Designing a minibinder against a NifU C-terminal domain protein

How can a small helical protein satisfy a surface that is oily in one place and charged in the next? The target, a NifU C-terminal domain-containing protein of the NIF iron-sulfur cluster assembly system in Eubacteriales, poses this problem. It offers a helix rich in hydrophobic side chains, exposed backbone along a strand and loop, and neighbouring acidic and basic groups.

Target sequence: MTEELRKIEAVLDEKVRPALRAHGGEIEIDRLEDGVLYVKLLGQCAGCPSADLTNETIVEAELVKALPELVRRAAVVQTVSDELWEQAKKLLREHHL

Starting binder sequence: SLEFRRRLTNILTQLQRVAKRNVYNLKIKLETAKGEKARTIKEFIRQLEDILSRFEYFKHQLRTAPIISQKFLEEVDETIEEMEKLQKEIMASQ

Modelled complex:
């Protein structure tokens, strides 16, 4: 729902983004599904396990506090990049051959 | 070579980080999943956890084995392919 996402964006703008931007990070909403807010962390420390956990915890706490009817959990989304898959395949092929 | 072992270990570590994140996120989805959806999510988690265990074994072998055999490298390659296929299946199911 567009209205729900607007409320979530407002909380992120007020409570989350100032601290992230101070450290060179950004956050995007991936989706809201079944009360879980899925987010992508971008910029510095994106994909770093300790930073992902810390930011995930902060996002969840702020969203659950401000919007408990909409958000019960938050989760950072991460996938293996095509580049990483290709690096792995190239390395194994070169050594294997 | 020492450089090959280092490069492969780094790749496996990065793959483990993503797999662990995926298991965590799937466990969150499972909290509200029902019926067939829950069964499918549980199977994805099982497969990812198996892959994680195999990657940990591979990293141990890369650190400790005096010789890295061709058969070992084939097992690593196959497991990486399994993870790539599984990632696509998980994404398609969402």
């Amino acid at each position: 729902m567009t209205e729900e996402l607007r409320k979530i964006e407002a909380v992120l703008d007020e409570k989350v983004r100032p601290a992230l931007r101070a450290h060179g990070g950004e956050i995007e909403i991936d989706r809201l599904e079944d009360g879980v807010l899925y987010v992508k962390l971008l910029g510095q420390c994106a994909g770093c396990p300790s930073a992902d956990l810390t930011n995930e915890t902060i996002v969840e706490a702020e969203l659950v506090k401000a919007l408990p009817e909409l958000v019960r959990r938050a989760a950072v989304v991460q996938t293996v990049s095509d580049e990483l898959w290709e690096q792995a395949k190239k390395l194994l092929r070169e050594h294997h051959l | 070579s020492l450089e090959f072992r280092r490069r492969l270990t780094n790749i496996l570590t990065q793959l483990q980080r993503v797999a662990k994140r995926n298991v965590y996120n799937l466990k969150i989805k499972l909290e509200t999943a029902k019926g067939e959806k829950a069964r499918t999510i549980k199977e994805f988690i099982r497969q990812l956890e198996d892959i994680l265990s195999r990657f940990e074994y591979f990293k141990h072998q890369l650190r400790t084995a005096p010789i890295i055999s061709q058969k070992f490298l084939e097992e690593v390659d196959e497991t990486i392919e399994e993870m790539e296929k599984l990632q696509k299946e998980i994404m398609a199911s969402q």

The 94-residue binder meets the target with its first and third helices, and every mutation is made in the binder. All structures and binding effects here, however plausible, are computed rather than measured.

1. Problem: Does F4Y with L15R improve predicted binding? Solution: No, it makes it far worse. In the starting design's first helix, F4 rests against target L91 and H95, and L15 against target V80, L84 and W85. The variant cannot be placed reliably on the target. A charged arginine among those hydrophobic groups is a plausible cause, though this pair cannot establish it.

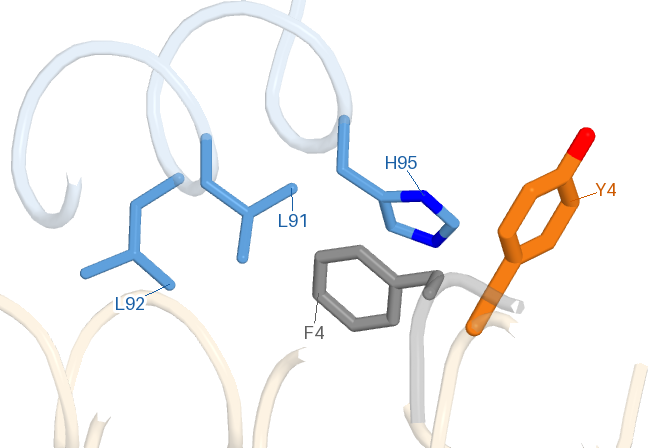
F4Y near target L91, L92 and H95, with the variant laid onto the earlier design's pose (old side chain gray, new orange, target residues blue). In every panel, a dashed line is a polar contact in that particular model; the text follows the consensus of the predictions, so the two can differ.

2. Problem: What is the net predicted effect of V18S with E84L? Solution: A loss in binding. V18 lies against target Q78, T79 and V80, whereas serine only hydrogen-bonds to the Q78 backbone. On the third helix, leucine keeps E84's contact with target W85 but not its salt bridge to target K89. Lost packing may matter, but either mutation could be responsible.

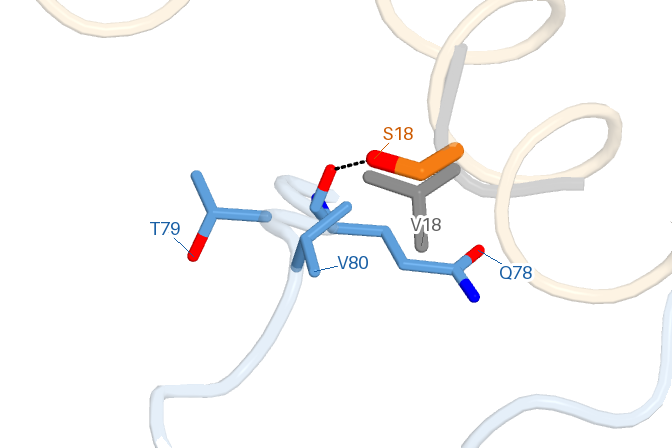
V18S beside target Q78, T79 and V80.

3. Problem: What is the predicted effect of E74D? Solution: Neutral. This third-helix glutamate has no lasting contact with the target, and the shorter aspartate only grazes target H96.

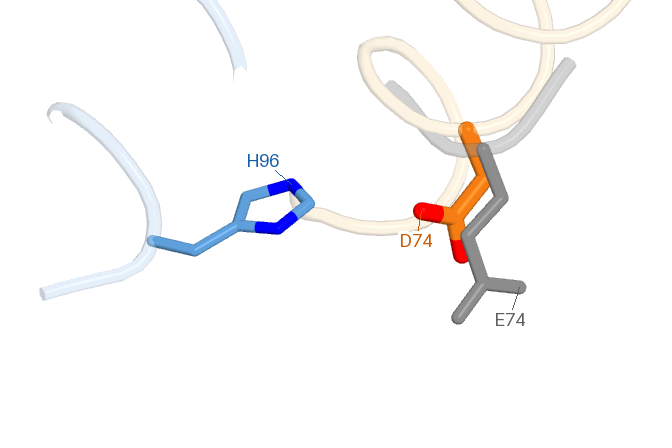
E74D near target H96.

4. Problem: How would you characterise modelled binding after R17K with Q87E? Solution: Essentially unchanged. Lysine touches target P49 as arginine does. Glutamate keeps Q87's contacts with target T79 and V80, including the hydrogen bond to the V80 backbone, but lets go of target W85. Both replacements seem similar enough to do most of the same work.

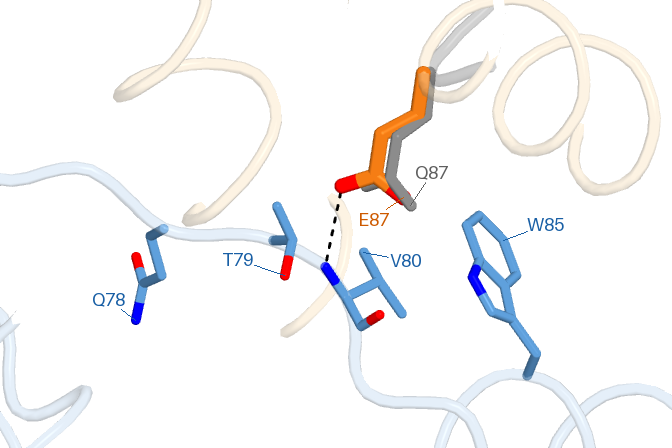
Q87E with target Q78, T79, V80 and W85.

5. Problem: How does predicted affinity change with E36K? Solution: It holds steady. Neither side chain at this second-helix position engages the target, which probably explains why reversing the charge matters so little.

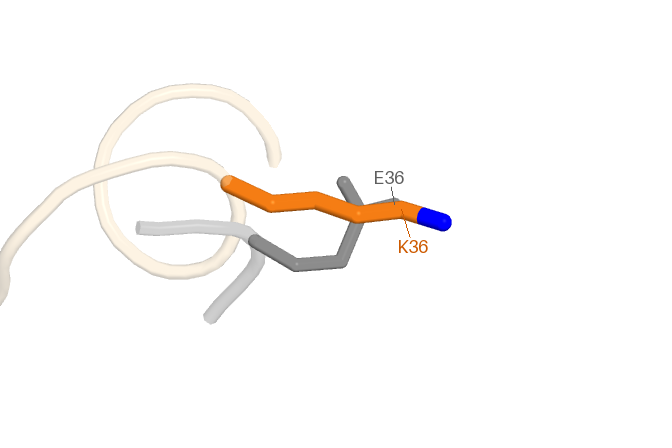
E36K, with no target residue close enough to draw.

6. Problem: Is complex formation predicted to be favoured or disfavoured by V18P with R21H? Solution: Disfavoured. Proline keeps valine's partners, but tends to distort helices. Histidine hydrogen-bonds to target D52 and Q78, while R21's salt bridge to target E56 disappears. Binder Q87 also loses its hydrogen bond to the target backbone. Helix strain or the lost charge pair could explain the result.

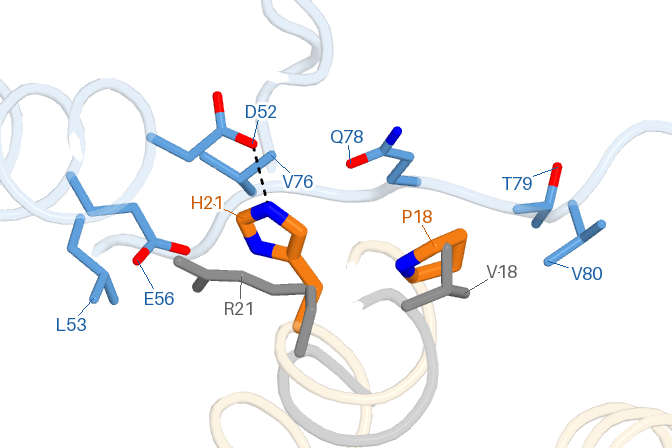
R21H and V18P among target D52, E56, V76, Q78, T79 and V80.

7. Problem: Does S1R with I80M improve predicted binding? Solution: No, it is roughly neutral. Position 1 stays clear of the target. In the third helix, I80 touches target W85 and A88, while methionine keeps only A88, a small rearrangement the interface appears to tolerate.

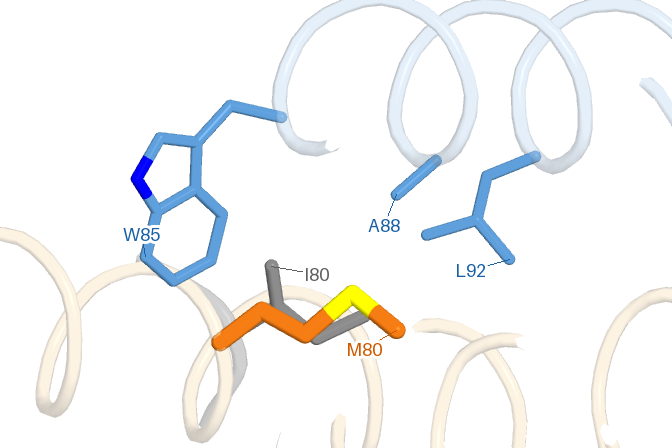
I80M near target W85, A88 and L92.

8. Problem: What net effect is expected from D77Y with E84D? Solution: A loss in binding. Tyrosine extends D77's contact with target L92 to target K89 and L97. Aspartate at 84 still touches target W85 but forms no salt bridge with K89. A broader contact does not guarantee a better design, though the pair leaves the cause open.

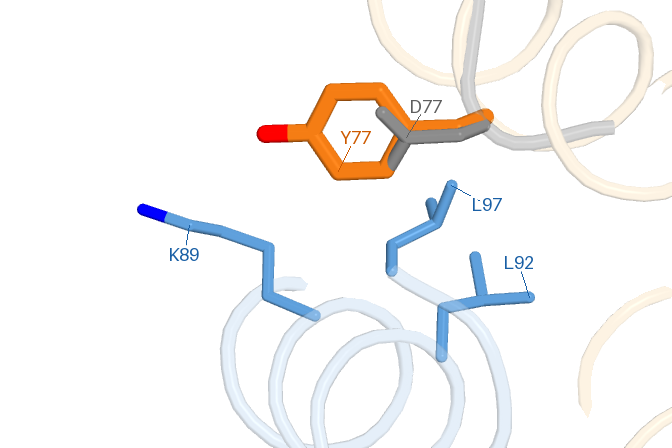
D77Y against target K89, L92 and L97.

9. Problem: What does Y24R do to predicted binding? Solution: Positive. The first-helix tyrosine lies against target E56 and hydrogen-bonds to target R73. Arginine keeps the E56 contact, forms salt bridges with target E56 and E60, and hydrogen-bonds to the backbone of target A74. Matching this acidic patch apparently outweighs the like charge of R73 nearby. This variant becomes the best design so far, and Y24R is carried forward.

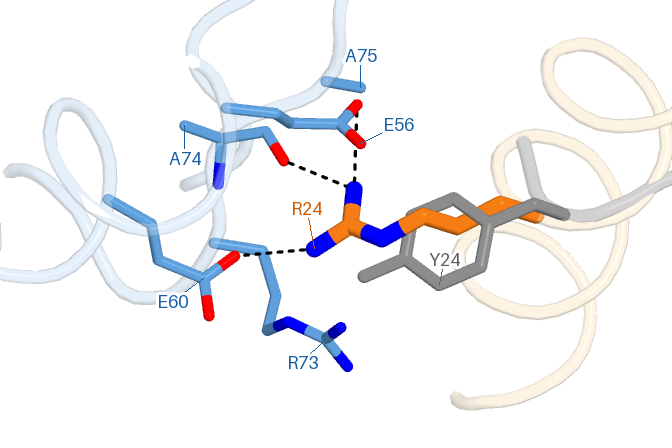
Y24R among target E56, E60, R73, A74 and A75.

10. Problem: How would you characterise modelled binding after R17Q with D77G? Solution: About unchanged. Glutamine preserves the contact with target P49. D77 now meets target L92 and L97, whereas glycine merely brushes L92. Neither original side chain seems essential.

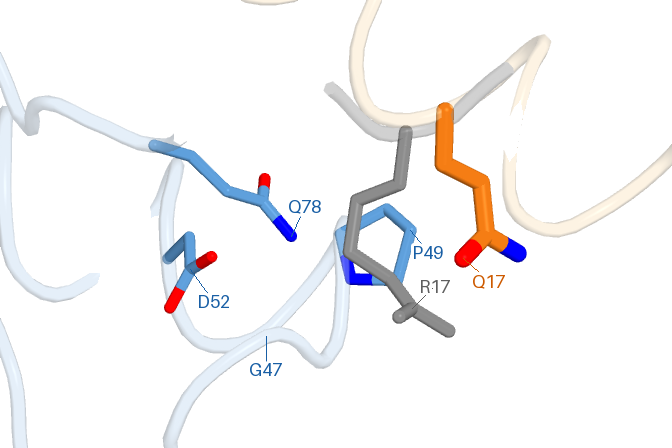
R17Q near target G47, P49, D52 and Q78.

11. Problem: What happens to predicted affinity with F4Y alone? Solution: It holds steady. The ring still lies against target L91 and H95, and tyrosine adds a hydrogen bond to the L91 backbone without evident benefit. This points to L15R as the likely source of the large loss in the first variant, although the background now includes Y24R.

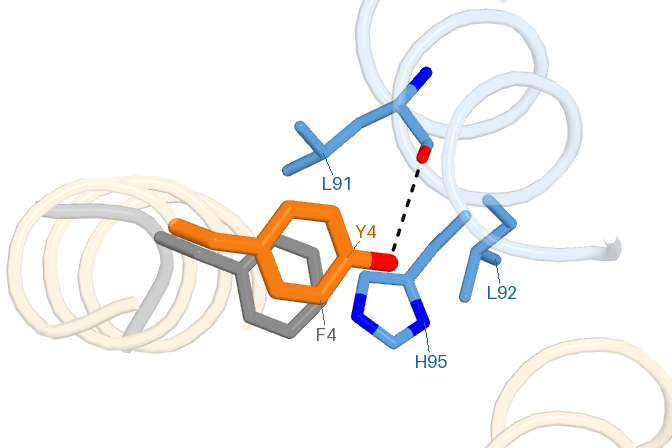
F4Y with target L91, L92 and H95.

12. Problem: Do the predictions favour complex formation after R54N with E84K? Solution: Yes, it is favoured. Position 54, in the second helix, touches the target in neither form. Lysine at 84 keeps the contact with target W85, but trades the salt bridge to target K89 for a like-charge encounter. Binder R24 also loses its salt bridge to target E56. The contacts do not explain the gain, and neither mutation can be credited alone. They do caution against blaming earlier losses on the missing K89 bridge. Both mutations are carried forward in the new best design so far.

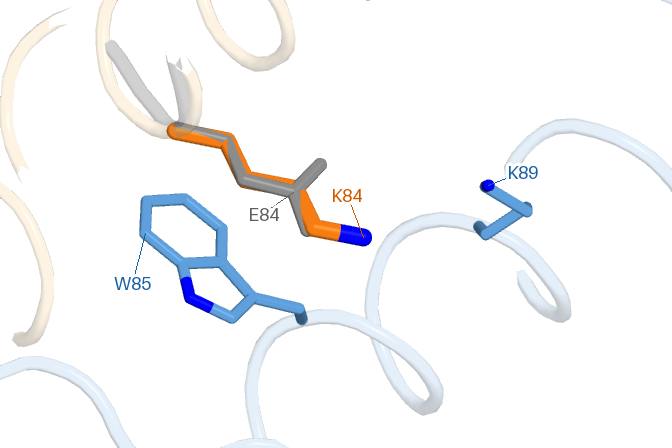
E84K beside target W85 and K89.

13. Problem: Does V18L with I28M improve predicted binding? Solution: No, it makes it far worse. Leucine keeps target Q78 and V80 but loses T79. Further along the first helix, I28 touches target V36 and R73, while methionine swaps V36 for A75. Binder I11 and L15 also lose contacts with target L84 and V80, respectively. The longer side chains may unseat the helix, though their shares cannot be separated.

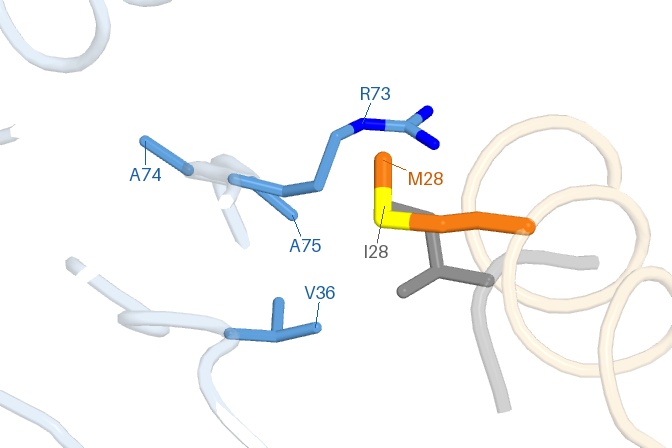
I28M near target V36, R73, A74 and A75.

14. Problem: What is the net predicted effect of L26N? Solution: Essentially none. This first-helix position makes no sustained target contact before or after. Nearby, binder N22 gains a hydrogen bond to the backbone of target Q78 and binder K29 loses one to target Y38, with little overall consequence.

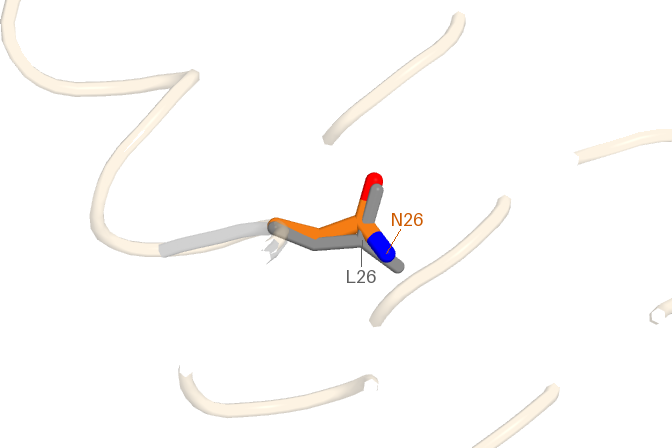
L26N, with no target residue close enough to draw.

15. Problem: What is the predicted effect of R21W? Solution: Negative. Arginine forms a salt bridge with target E56 and a hydrogen bond with target Q78. Tryptophan touches target D52, V76 and Q78 and hydrogen-bonds to D52, but gives up both of arginine's polar links. Binder R24 regains its bridge to E56, yet the loss stands. As with histidine earlier, a ring seems a poor substitute for a long, positive side chain here.

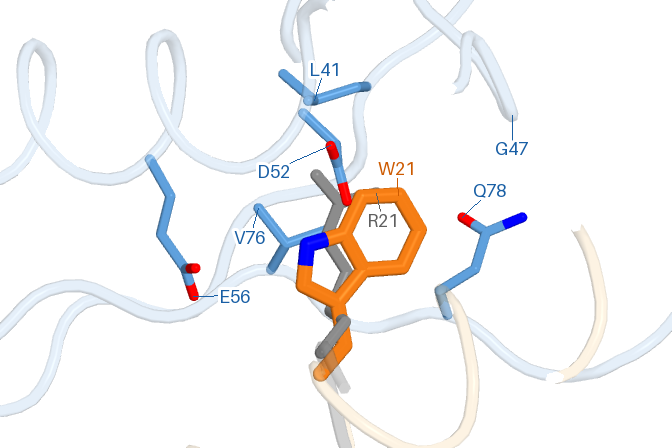
R21W among target D52, E56, V76 and Q78.

16. Problem: How would you characterise modelled binding after I28Y? Solution: Impaired. Like methionine, tyrosine keeps target R73 but leaves target V36 for A75, and binder R21 loses its hold on target Q78. Salt bridges gained elsewhere do not compensate. Both replacements suggest that isoleucine's compact, branched shape suits the spot beside V36.

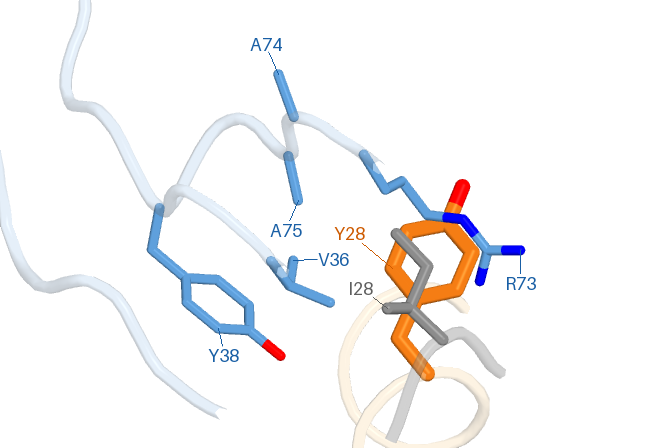
I28Y near target V36, Y38, R73, A74 and A75.

17. Problem: How does predicted affinity respond to F55L? Solution: It holds steady. Neither side chain at this second-helix position engages the target, and a new hydrogen bond from binder N22 to the backbone of target Q78 brings no clear gain.

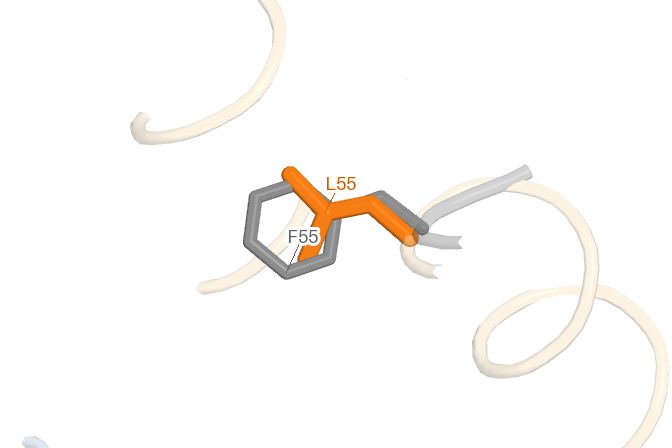
F55L, with no target residue close enough to draw.

The best design overall is the twelfth variant, carrying Y24R, R54N and E84K. It is predicted to bind better than the starting design, and its interface is modelled with confidence.

Final binder sequence: SLEFRRRLTNILTQLQRVAKRNVRNLKIKLETAKGEKARTIKEFIRQLEDILSNFEYFKHQLRTAPIISQKFLEEVDETIEEMKKLQKEIMASQ

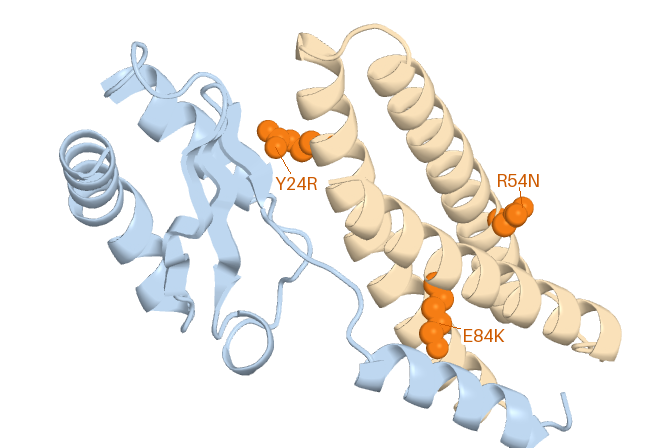
The whole final complex, with the target pale blue, the binder pale orange and side chains that differ from the start as orange spheres.

What, then, does this target want? The predictions favour a hydrophobic face against target V80, L84, W85, A88, L91 and L92, supplied by binder F4, L8, I11 and L15, with third-helix support from V76, I80 and M83. They favour arginines at binder positions 21 and 24, facing target E56 and E60, and compact, branched side chains at 18 and 28, although V18 is only ever changed in pairs. Binder N25 and Q87 hydrogen-bond to the target backbone, and binder E31 pairs with target R72 and R73. Lysine at binder 84 is favoured together with asparagine at 54, for reasons that remain unclear.

The predictions argue against rings at binder position 21, longer or bulkier side chains at 28 and, less directly, a charge at 15 or any of the tested replacements for V18. An added hydrogen bond or wider contact is not enough in itself, and single mutations away from the interface leave predicted binding much as it is.